The site on this Sulfurimonas beta-lactamase asks a binder to cover a patch of aliphatic and aromatic side chains while accommodating the lysines around it. Each lysine offers a hydrocarbon stem to lean on, but ends in a charge that needs water or a polar partner.

Target sequence: MRKIIYILSIMLFTTAHAYNMEDFEFYTEACKRNDYVSCSHLAIIYEENIIVKQDMKKAFNLYSKACGGDYAFACHNVAVTYSKSNNQALKDIALKFYDKACDGGYTESCIHLGRLHRDSHTLNRDYKKAKEYFAKACEGNNRLGCKEERILEESGY

Starting minibinder, 67 residues: MKTTEELFEEFAKENPEEIREEVKKLLKKNKIDVNLSDLDDDEIVIIFMAFSADNFYKMFEEWLEEQ

Co-folded model of the target and the binder:
């Protein structure tokens, strides 16, 4: 009985992360009602080019809406997109969206901000601030964040 | 009768300076000192939405009441 439950759980998990047309219709309607998590799922569907034609601009607009509703994963996607821009104002704004994602519990954004403050070879390097971001990642159960925080603490920050 | 999407596009087109001013306030509140003059009005709307969907829709709904 327990082996069968494990097997069924694994099979349901592996089949559950593929989107279909019913998911698209559900997330479309839910996003209209400001279910911001659903807006992020809908954005992924527009990126994938599987069940609907790919539309990266629409995907980004949906991530932006989801981020405006404080969905941390979506804020990370907005930040990554802006960080790749040739426009310096968008790059600077990206740092705020990384911070919003980190504060929302998306620990990959905390790691990115920690590395940025640690590794900057401009005059803004700040090991104390790097340690603070790595600590936020560690609090969110990111093992790399815990490791990087410890390294900076052992180095005297 | 206009759809909600058509009204949203009209709001964004008719109020570019008001939207830019709200984004400037949001950036100042968050201690971000950047020049927005190189960004087009569409990008400014996206930034506003990403900062706070609730504040964005509140401003849109207030505009709708005036129409």
């Amino acid at each position: 009985m327990r082996k069968i439950i494990y097997i069924l759980s694994i099979m349901l998990f592996t089949t559950a992360h593929a989107y279909n047309m019913e998911d698209f219709e559900f997330y479309t309607e839910a996003c209209k009602r400001n279910d911001y998590v659903s807006c992020s799922h809908l954005a992924i569907i527009y990126e994938e080019n599987i069940i609907v034609k790919q539309d990266m601009k629409k995907a980004f607009n949906l991530y932006s809406k989801a981020c405006g509703g404080d969905y941390a994963f979506a804020c990370h996607n907005v930040a990554v997109t802006y960080s790749k821009s040739n426009n310096q104002a968008l790059k600077d704004i990206a740092l705020k969206f990384y911070d919003k994602a980190c504060d929302g519990g998306y620990t990959e954004s905390c790691i990115h901000l920690g590395r940025l403050h640690r590794d900057s070879h401009t005059l803004n390097r700040d090991y104390k601030k790097a340690k603070e971001y790595f600590a936020k990642a560690c609090e969110g159960n990111n093992r790399l964040g815990c490791k990087e925080e410890r390294i900076l603490e052992e180095s005297g920050y | 009768m206009k759809t909600t999407e058509e009204l949203f596009e009209e709001f964004a087109k008719e109020n570019p300076e008001e939207i830019r001013e709200e984004v400037k306030k949001l950036l100042k509140k968050n201690k971000i000192d950047v020049n927005l003059s190189d960004l087009d009005d569409d990008e400014i709307v996206i930034i506003f939405m990403a900062f706070s969907a609730d504040n964005f829709y509140k401003m849109f709904e207030e505009w709708l009441e005036e129409q």

All structures and outcomes here are computed predictions, and none has been tested experimentally. At the start, binder helix 3 lies across target N61, S64, Y82 and F97. Helix 2 and the following loop cover target L90, I93 and K96, and helix 4 meets target Y36, K65 and G68. Each step makes substitutions in the baseline, the best design so far.

## Step 1: E5F

The E5F variant is predicted to bind far more weakly than the baseline. Binder E5, in helix 1, has no lasting target contact, and with phenylalanine there the binder cannot be placed reliably. No lost contact of E5 explains the result.

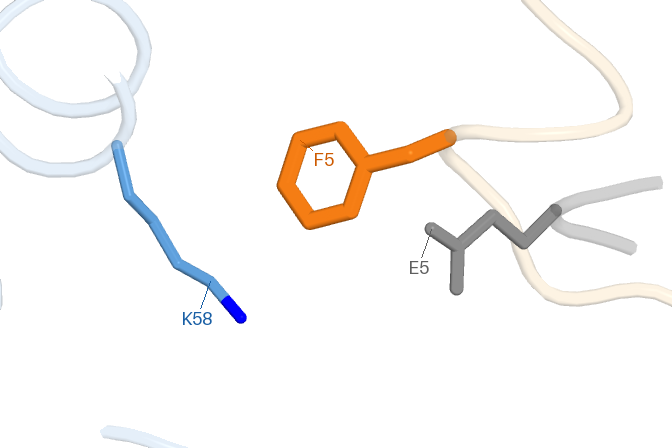
E5F overlaid on the earlier pose near target K58, with the old side chain gray, the new one orange and target residues blue. These views use one predicted model apiece and draw its polar contacts as dashes; some don't hold up in repeat predictions, and the text doesn't count them.

## Step 2: A50L/S52H/A53N

The A50L/S52H/A53N variant is expected to bind much less strongly. Binder A50 rests against target S64 and F97, A53 rests against target Y36, and both form backbone hydrogen bonds with target G68, which binder S52 grazes. The variant has no dependable pose. Larger side chains may prevent this close approach, though their effects cannot be separated.

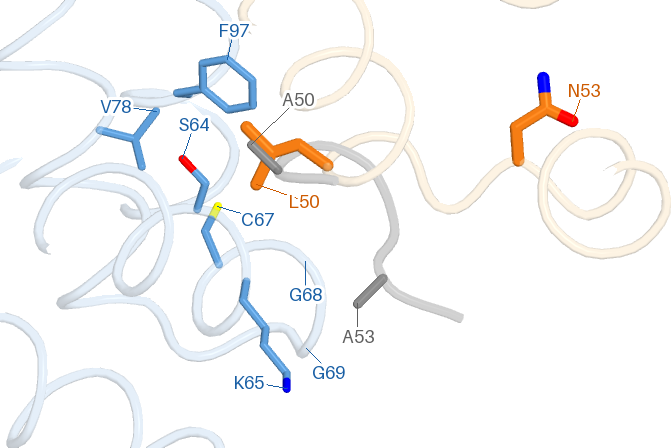
A50L and A53N beside target S64, K65, G68 and F97.

## Step 3: V34K

V34K leaves the design a much weaker binder in the prediction. Binder V34, in the loop after helix 2, nestles against target A89, D92 and I93, while the lysine variant finds no clear placement. Any attraction to D92 apparently fails to replace the compact nonpolar contact.

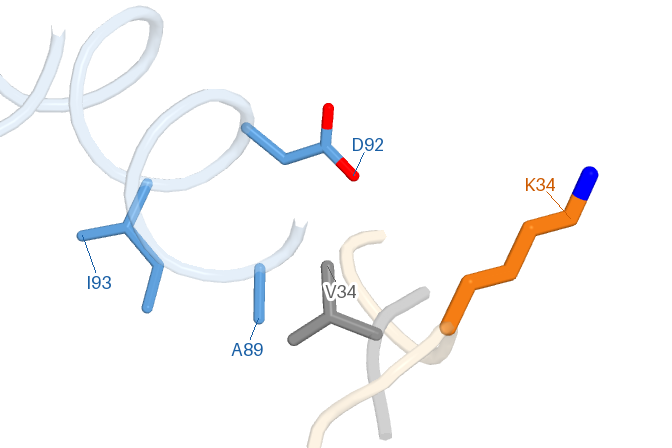
V34K beside target A89, D92 and I93.

## Step 4: L39K/I46V/A53K

The binder with L39K/I46V/A53K is predicted to underperform the baseline by a wide margin. Binder L39 covers target L90, I46 meets target F60 and N61, and A53 sits against target Y36 and G68. The variant's pose is uncertain. Adding lysines near a lysine-rich surface and shortening residue 46 could both contribute.

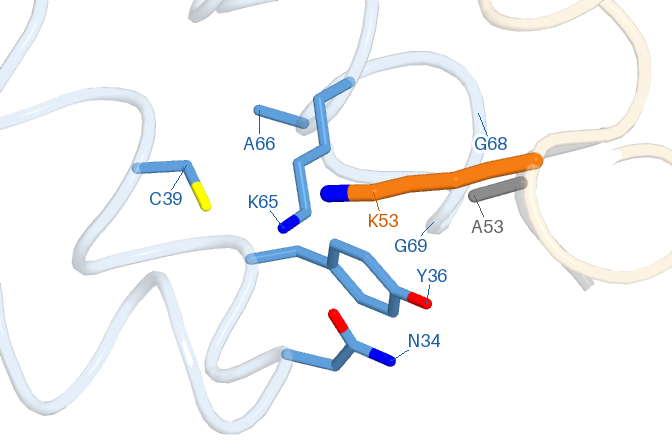
A53K overlaid on the earlier pose near target Y36, K65 and G68.

## Step 5: I32Y/M49W/S52L

Once I32Y/M49W/S52L is introduced, the design becomes a far weaker predicted binder. Binder I32 and M49 lean on target K96 and K65 respectively, and S52 skims target G68. All three replacements add bulk, and no reliable complex emerges, so crowding is a plausible cause.

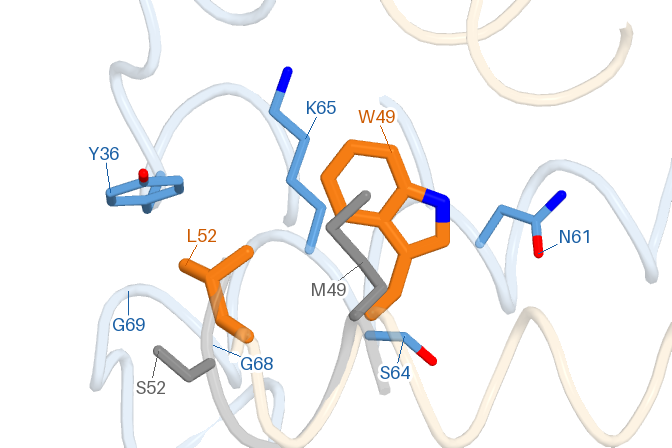
M49W and S52L near target N61, S64, K65 and G68.

## Step 6: I47L

With I47L introduced, the computed affinity for the target rises. In binder helix 3, I47 touches only target Y82, whereas L47 also reaches I93 and F97. Moving the branch one carbon outward seems to fit the same volume better into the hydrophobic patch. The gain comes even though binder E43 loses its hydrogen bond to target Y82 and its packing with Y82 and L90. I47L joins the baseline.

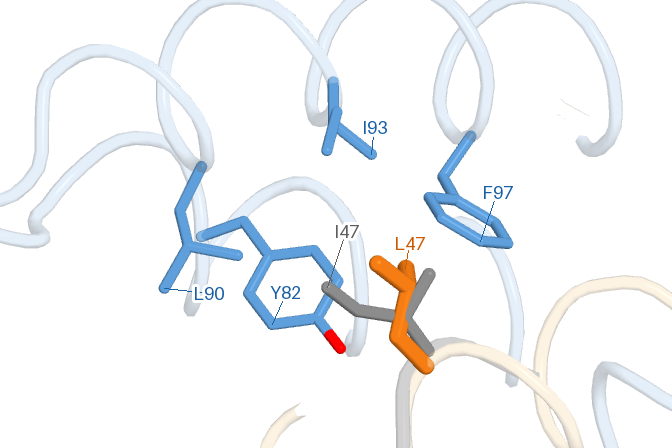
I47L among target Y82, L90, I93 and F97.

## Step 7: L27F/L47Y/A53S

Set against the new baseline, the L27F/L47Y/A53S variant is predicted to bind far more weakly. Binder L27 and L47 share target I93, and A53 adjoins target G68. The variant cannot be positioned with confidence. Aromatic rings may overfill the patch, or the new hydroxyls may lack partners.

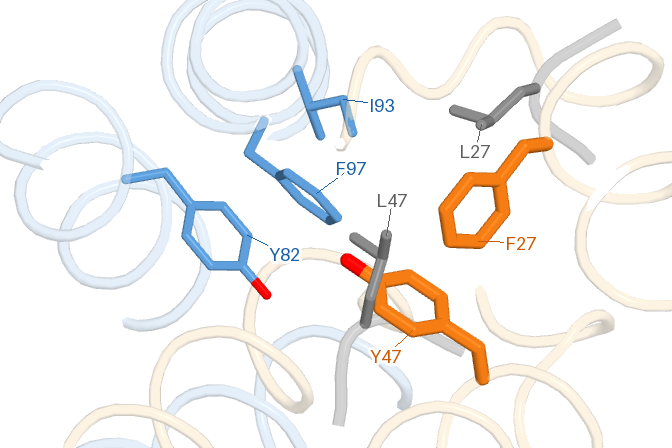
L47Y and L27F overlaid on the earlier pose near target Y82, I93 and F97.

## Step 8: L39Q

The L39Q variant is expected to bind much less strongly. Binder loop residue L39 lies against target L90, and glutamine leaves the binding mode unresolved. A polar amide is probably a poor cover for leucine, which also fits the result for the variant containing L39K.

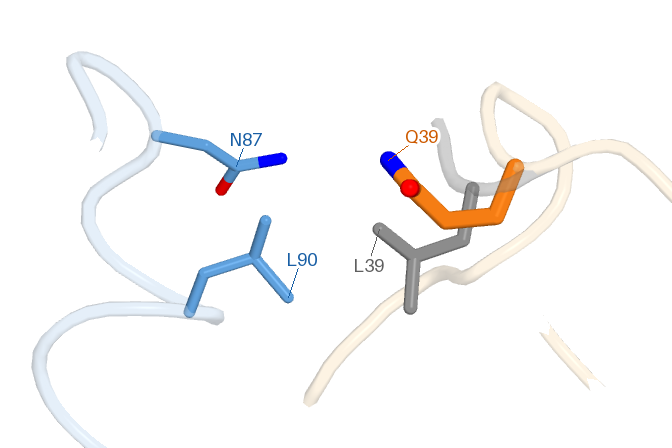
L39Q beside target N87 and L90.

## Step 9: M49L

M49L leaves the design a stronger binder in the prediction. In binder helix 3, M49 contacts target K65, and L49 keeps that contact while adding target S64. The shorter, branched leucine may settle more snugly against the target helix, with less flexibility to lose. M49L is carried forward alongside I47L.

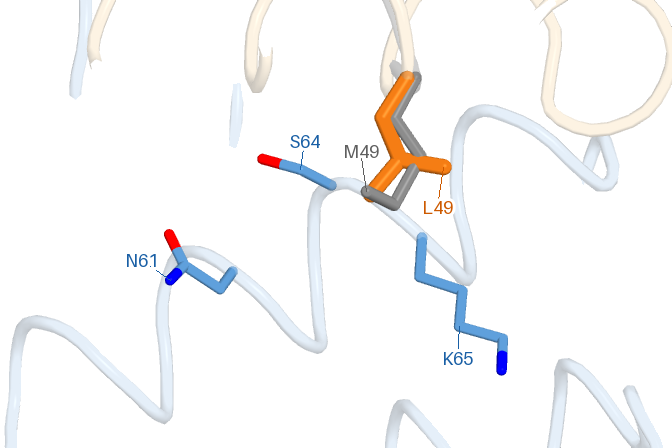
M49L beside target N61, S64 and K65.

## Step 10: E5F/I46F/S52N

The binder with E5F/I46F/S52N is predicted to fall far short of the baseline. Binder E5 by now touches target K58, and F5 adds N61 and L62. Binder F46 adds target K57 to F60 and N61, while N52 still only brushes target G68.

Elsewhere, binder D42 gains a salt bridge to target K57, but binder L27 and V34 lose target I93 and D92 respectively. Gains on one side of the site may come at the expense of the other.

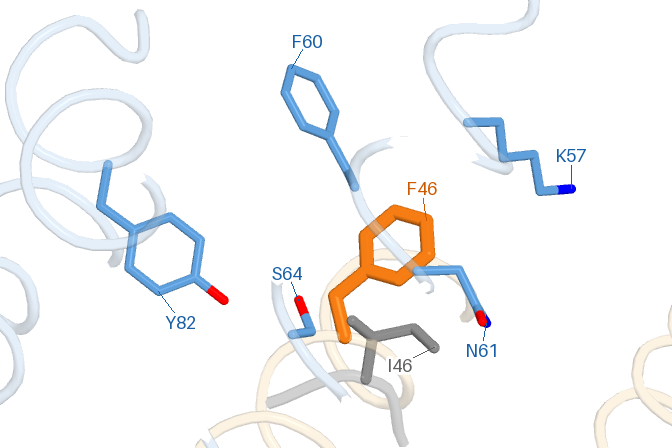
I46F among target K57, F60, N61, S64 and Y82.

## Step 11: I46F

Once I46F is introduced alone, the design becomes a weaker predicted binder. The ring again reaches target K57 as well as F60 and N61. K57 trades its salt bridge with binder E9 for one with D42, and binder L49 loses target K65. In this background, the larger ring seems to disturb neighbouring contacts.

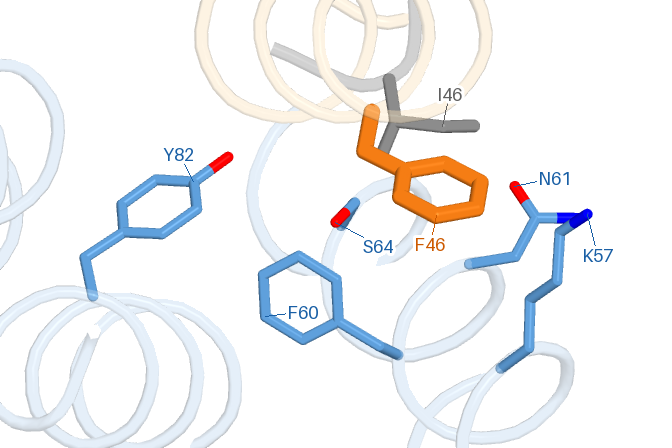
I46F beside target K57, F60 and N61.

## Step 12: E5F/E14D/D41P

With E5F/E14D/D41P introduced, the computed affinity falls sharply. Of these binder residues, only E5 has a steady target contact, with K58, and the variant has no trustworthy pose. Proline could distort helix 3, but E5F was already harmful alone, so the cause is unclear.

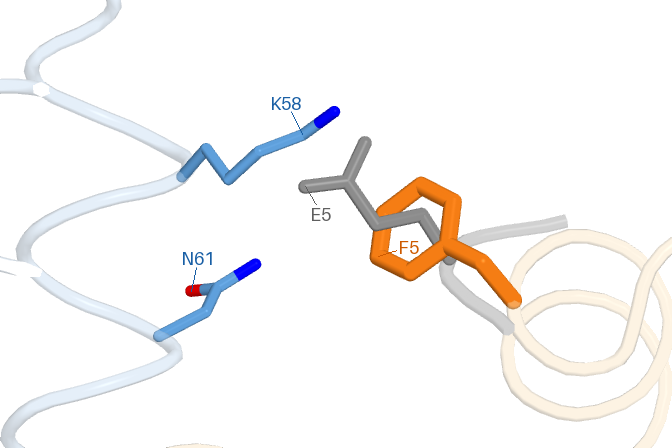
E5F overlaid on the earlier pose near target K58 and N61.

## Step 13: S52N

Compared with the baseline, the S52N variant is predicted to bind far more weakly. Both residues, in the turn between binder helices 3 and 4, make only glancing contact with target G68. Binder D54 gains a hydrogen bond to target Y36, while binder E9 loses its salt bridge to target K57 and L49 loses target S64. Serine may therefore matter mainly by shaping the turn.

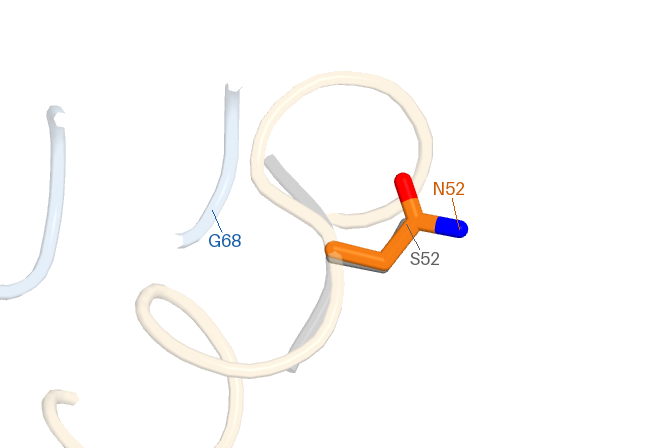
S52N next to target G68.

## Step 14: I44L/S52N/Y57T

The I44L/S52N/Y57T variant is expected to bind much less strongly. Binder I44 has no persistent target contact, while Y57, in helix 4, lies along target K65 and hydrogen-bonds to it. No convincing pose remains. Threonine is probably too short to replace tyrosine, although S52N alone could account for the drop.

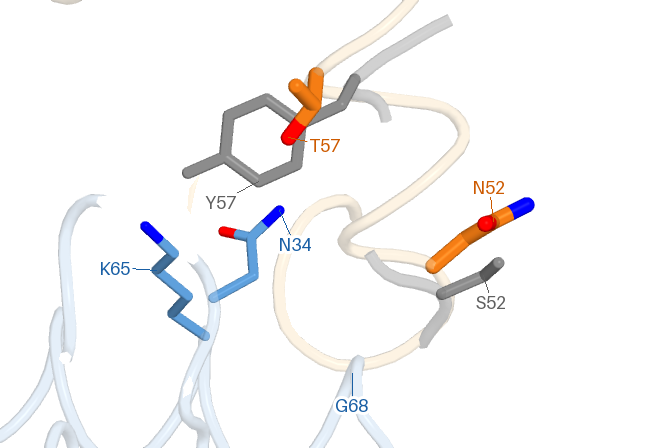
Y57T and S52N near target N34, K65 and G68.

## Step 15: T4E/E5F/I46F

T4E/E5F/I46F leaves the design a stronger binder in the prediction. Binder T4 has no stable target contact, but E4 forms a salt bridge with target K65. Binder residue 5 moves from target K58 to N61 and L62, and residue 46 from target F60 and N61 to N61 and S64.

E5F and I46F each hurt alone, so the new charge pair may hold helix 1 where both rings fit. T4E is never tested alone, however, and the gain belongs to the combination. All three enter the baseline.

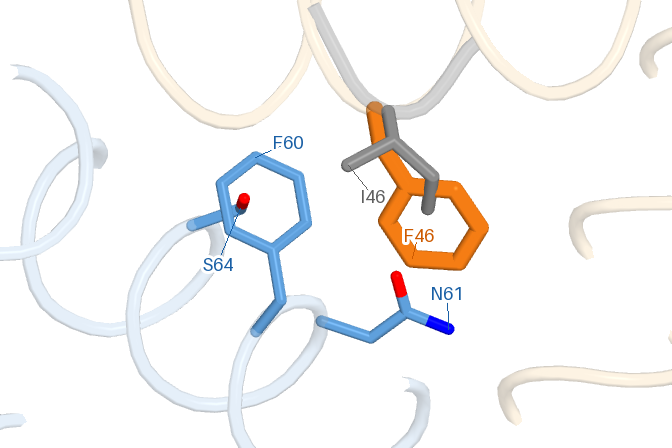
I46F beside target F60, N61 and S64.

## Step 16: R20K

The binder with R20K is predicted to underperform the baseline. Neither residue, in binder helix 2, makes a sustained target contact. Binder V34 loses target D92, while binder F5, F8 and D38 gain contacts with target K58, N61 and N87 respectively. These shifts do not clearly explain the result, and R20 stays.

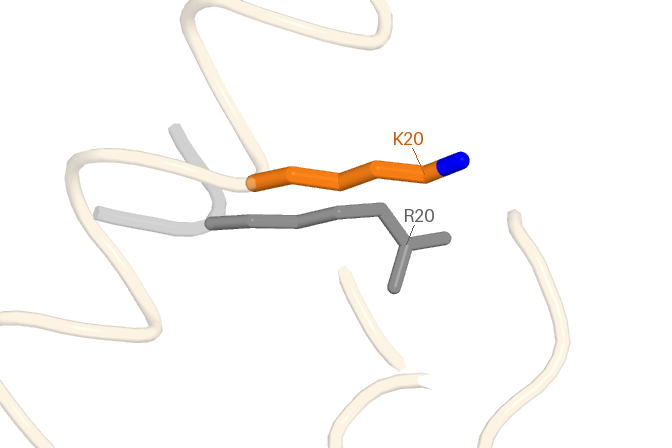
R20K, with no target residue close enough to be drawn.

## What the predictions favor

The best design carries T4E/E5F/I46F/I47L/M49L. It has a confidently modelled interface and is predicted to bind far better than the start.

Final sequence: MKTEFELFEEFAKENPEEIREEVKKLLKKNKIDVNLSDLDDDEIVFLFLAFSADNFYKMFEEWLEEQ

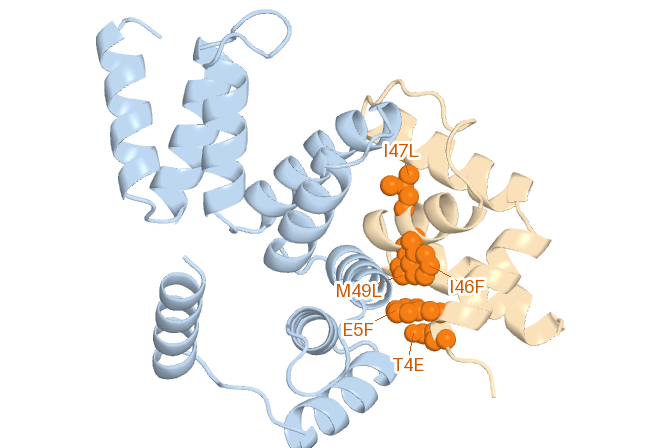
The final complex, with the target pale blue, the binder pale orange and side chains that differ from the start as orange spheres.

The predictions favor nonpolar cover for the target's hydrophobic patch. Binder L47 meets target Y82, I93 and F97, supported by binder L27, V34, L39 and F51. Leucine also suits binder position 49, against target S64 and K65. Near target G68, they favor keeping the small binder residues A50, S52 and A53, which appear to let the backbones hydrogen-bond.

The target's lysines take polar partners: K65 pairs with binder E4 and Y57, K57 with E9, K96 with N30, and K100 with the backbone of A50 and F51. Phenylalanines at binder positions 5 and 46, around target N61, are favored only in combination with E4.

The predictions argue against polar or charged side chains at binder positions 34 and 39, extra bulk around the turn from 50 to 53, and either of those phenylalanines introduced alone.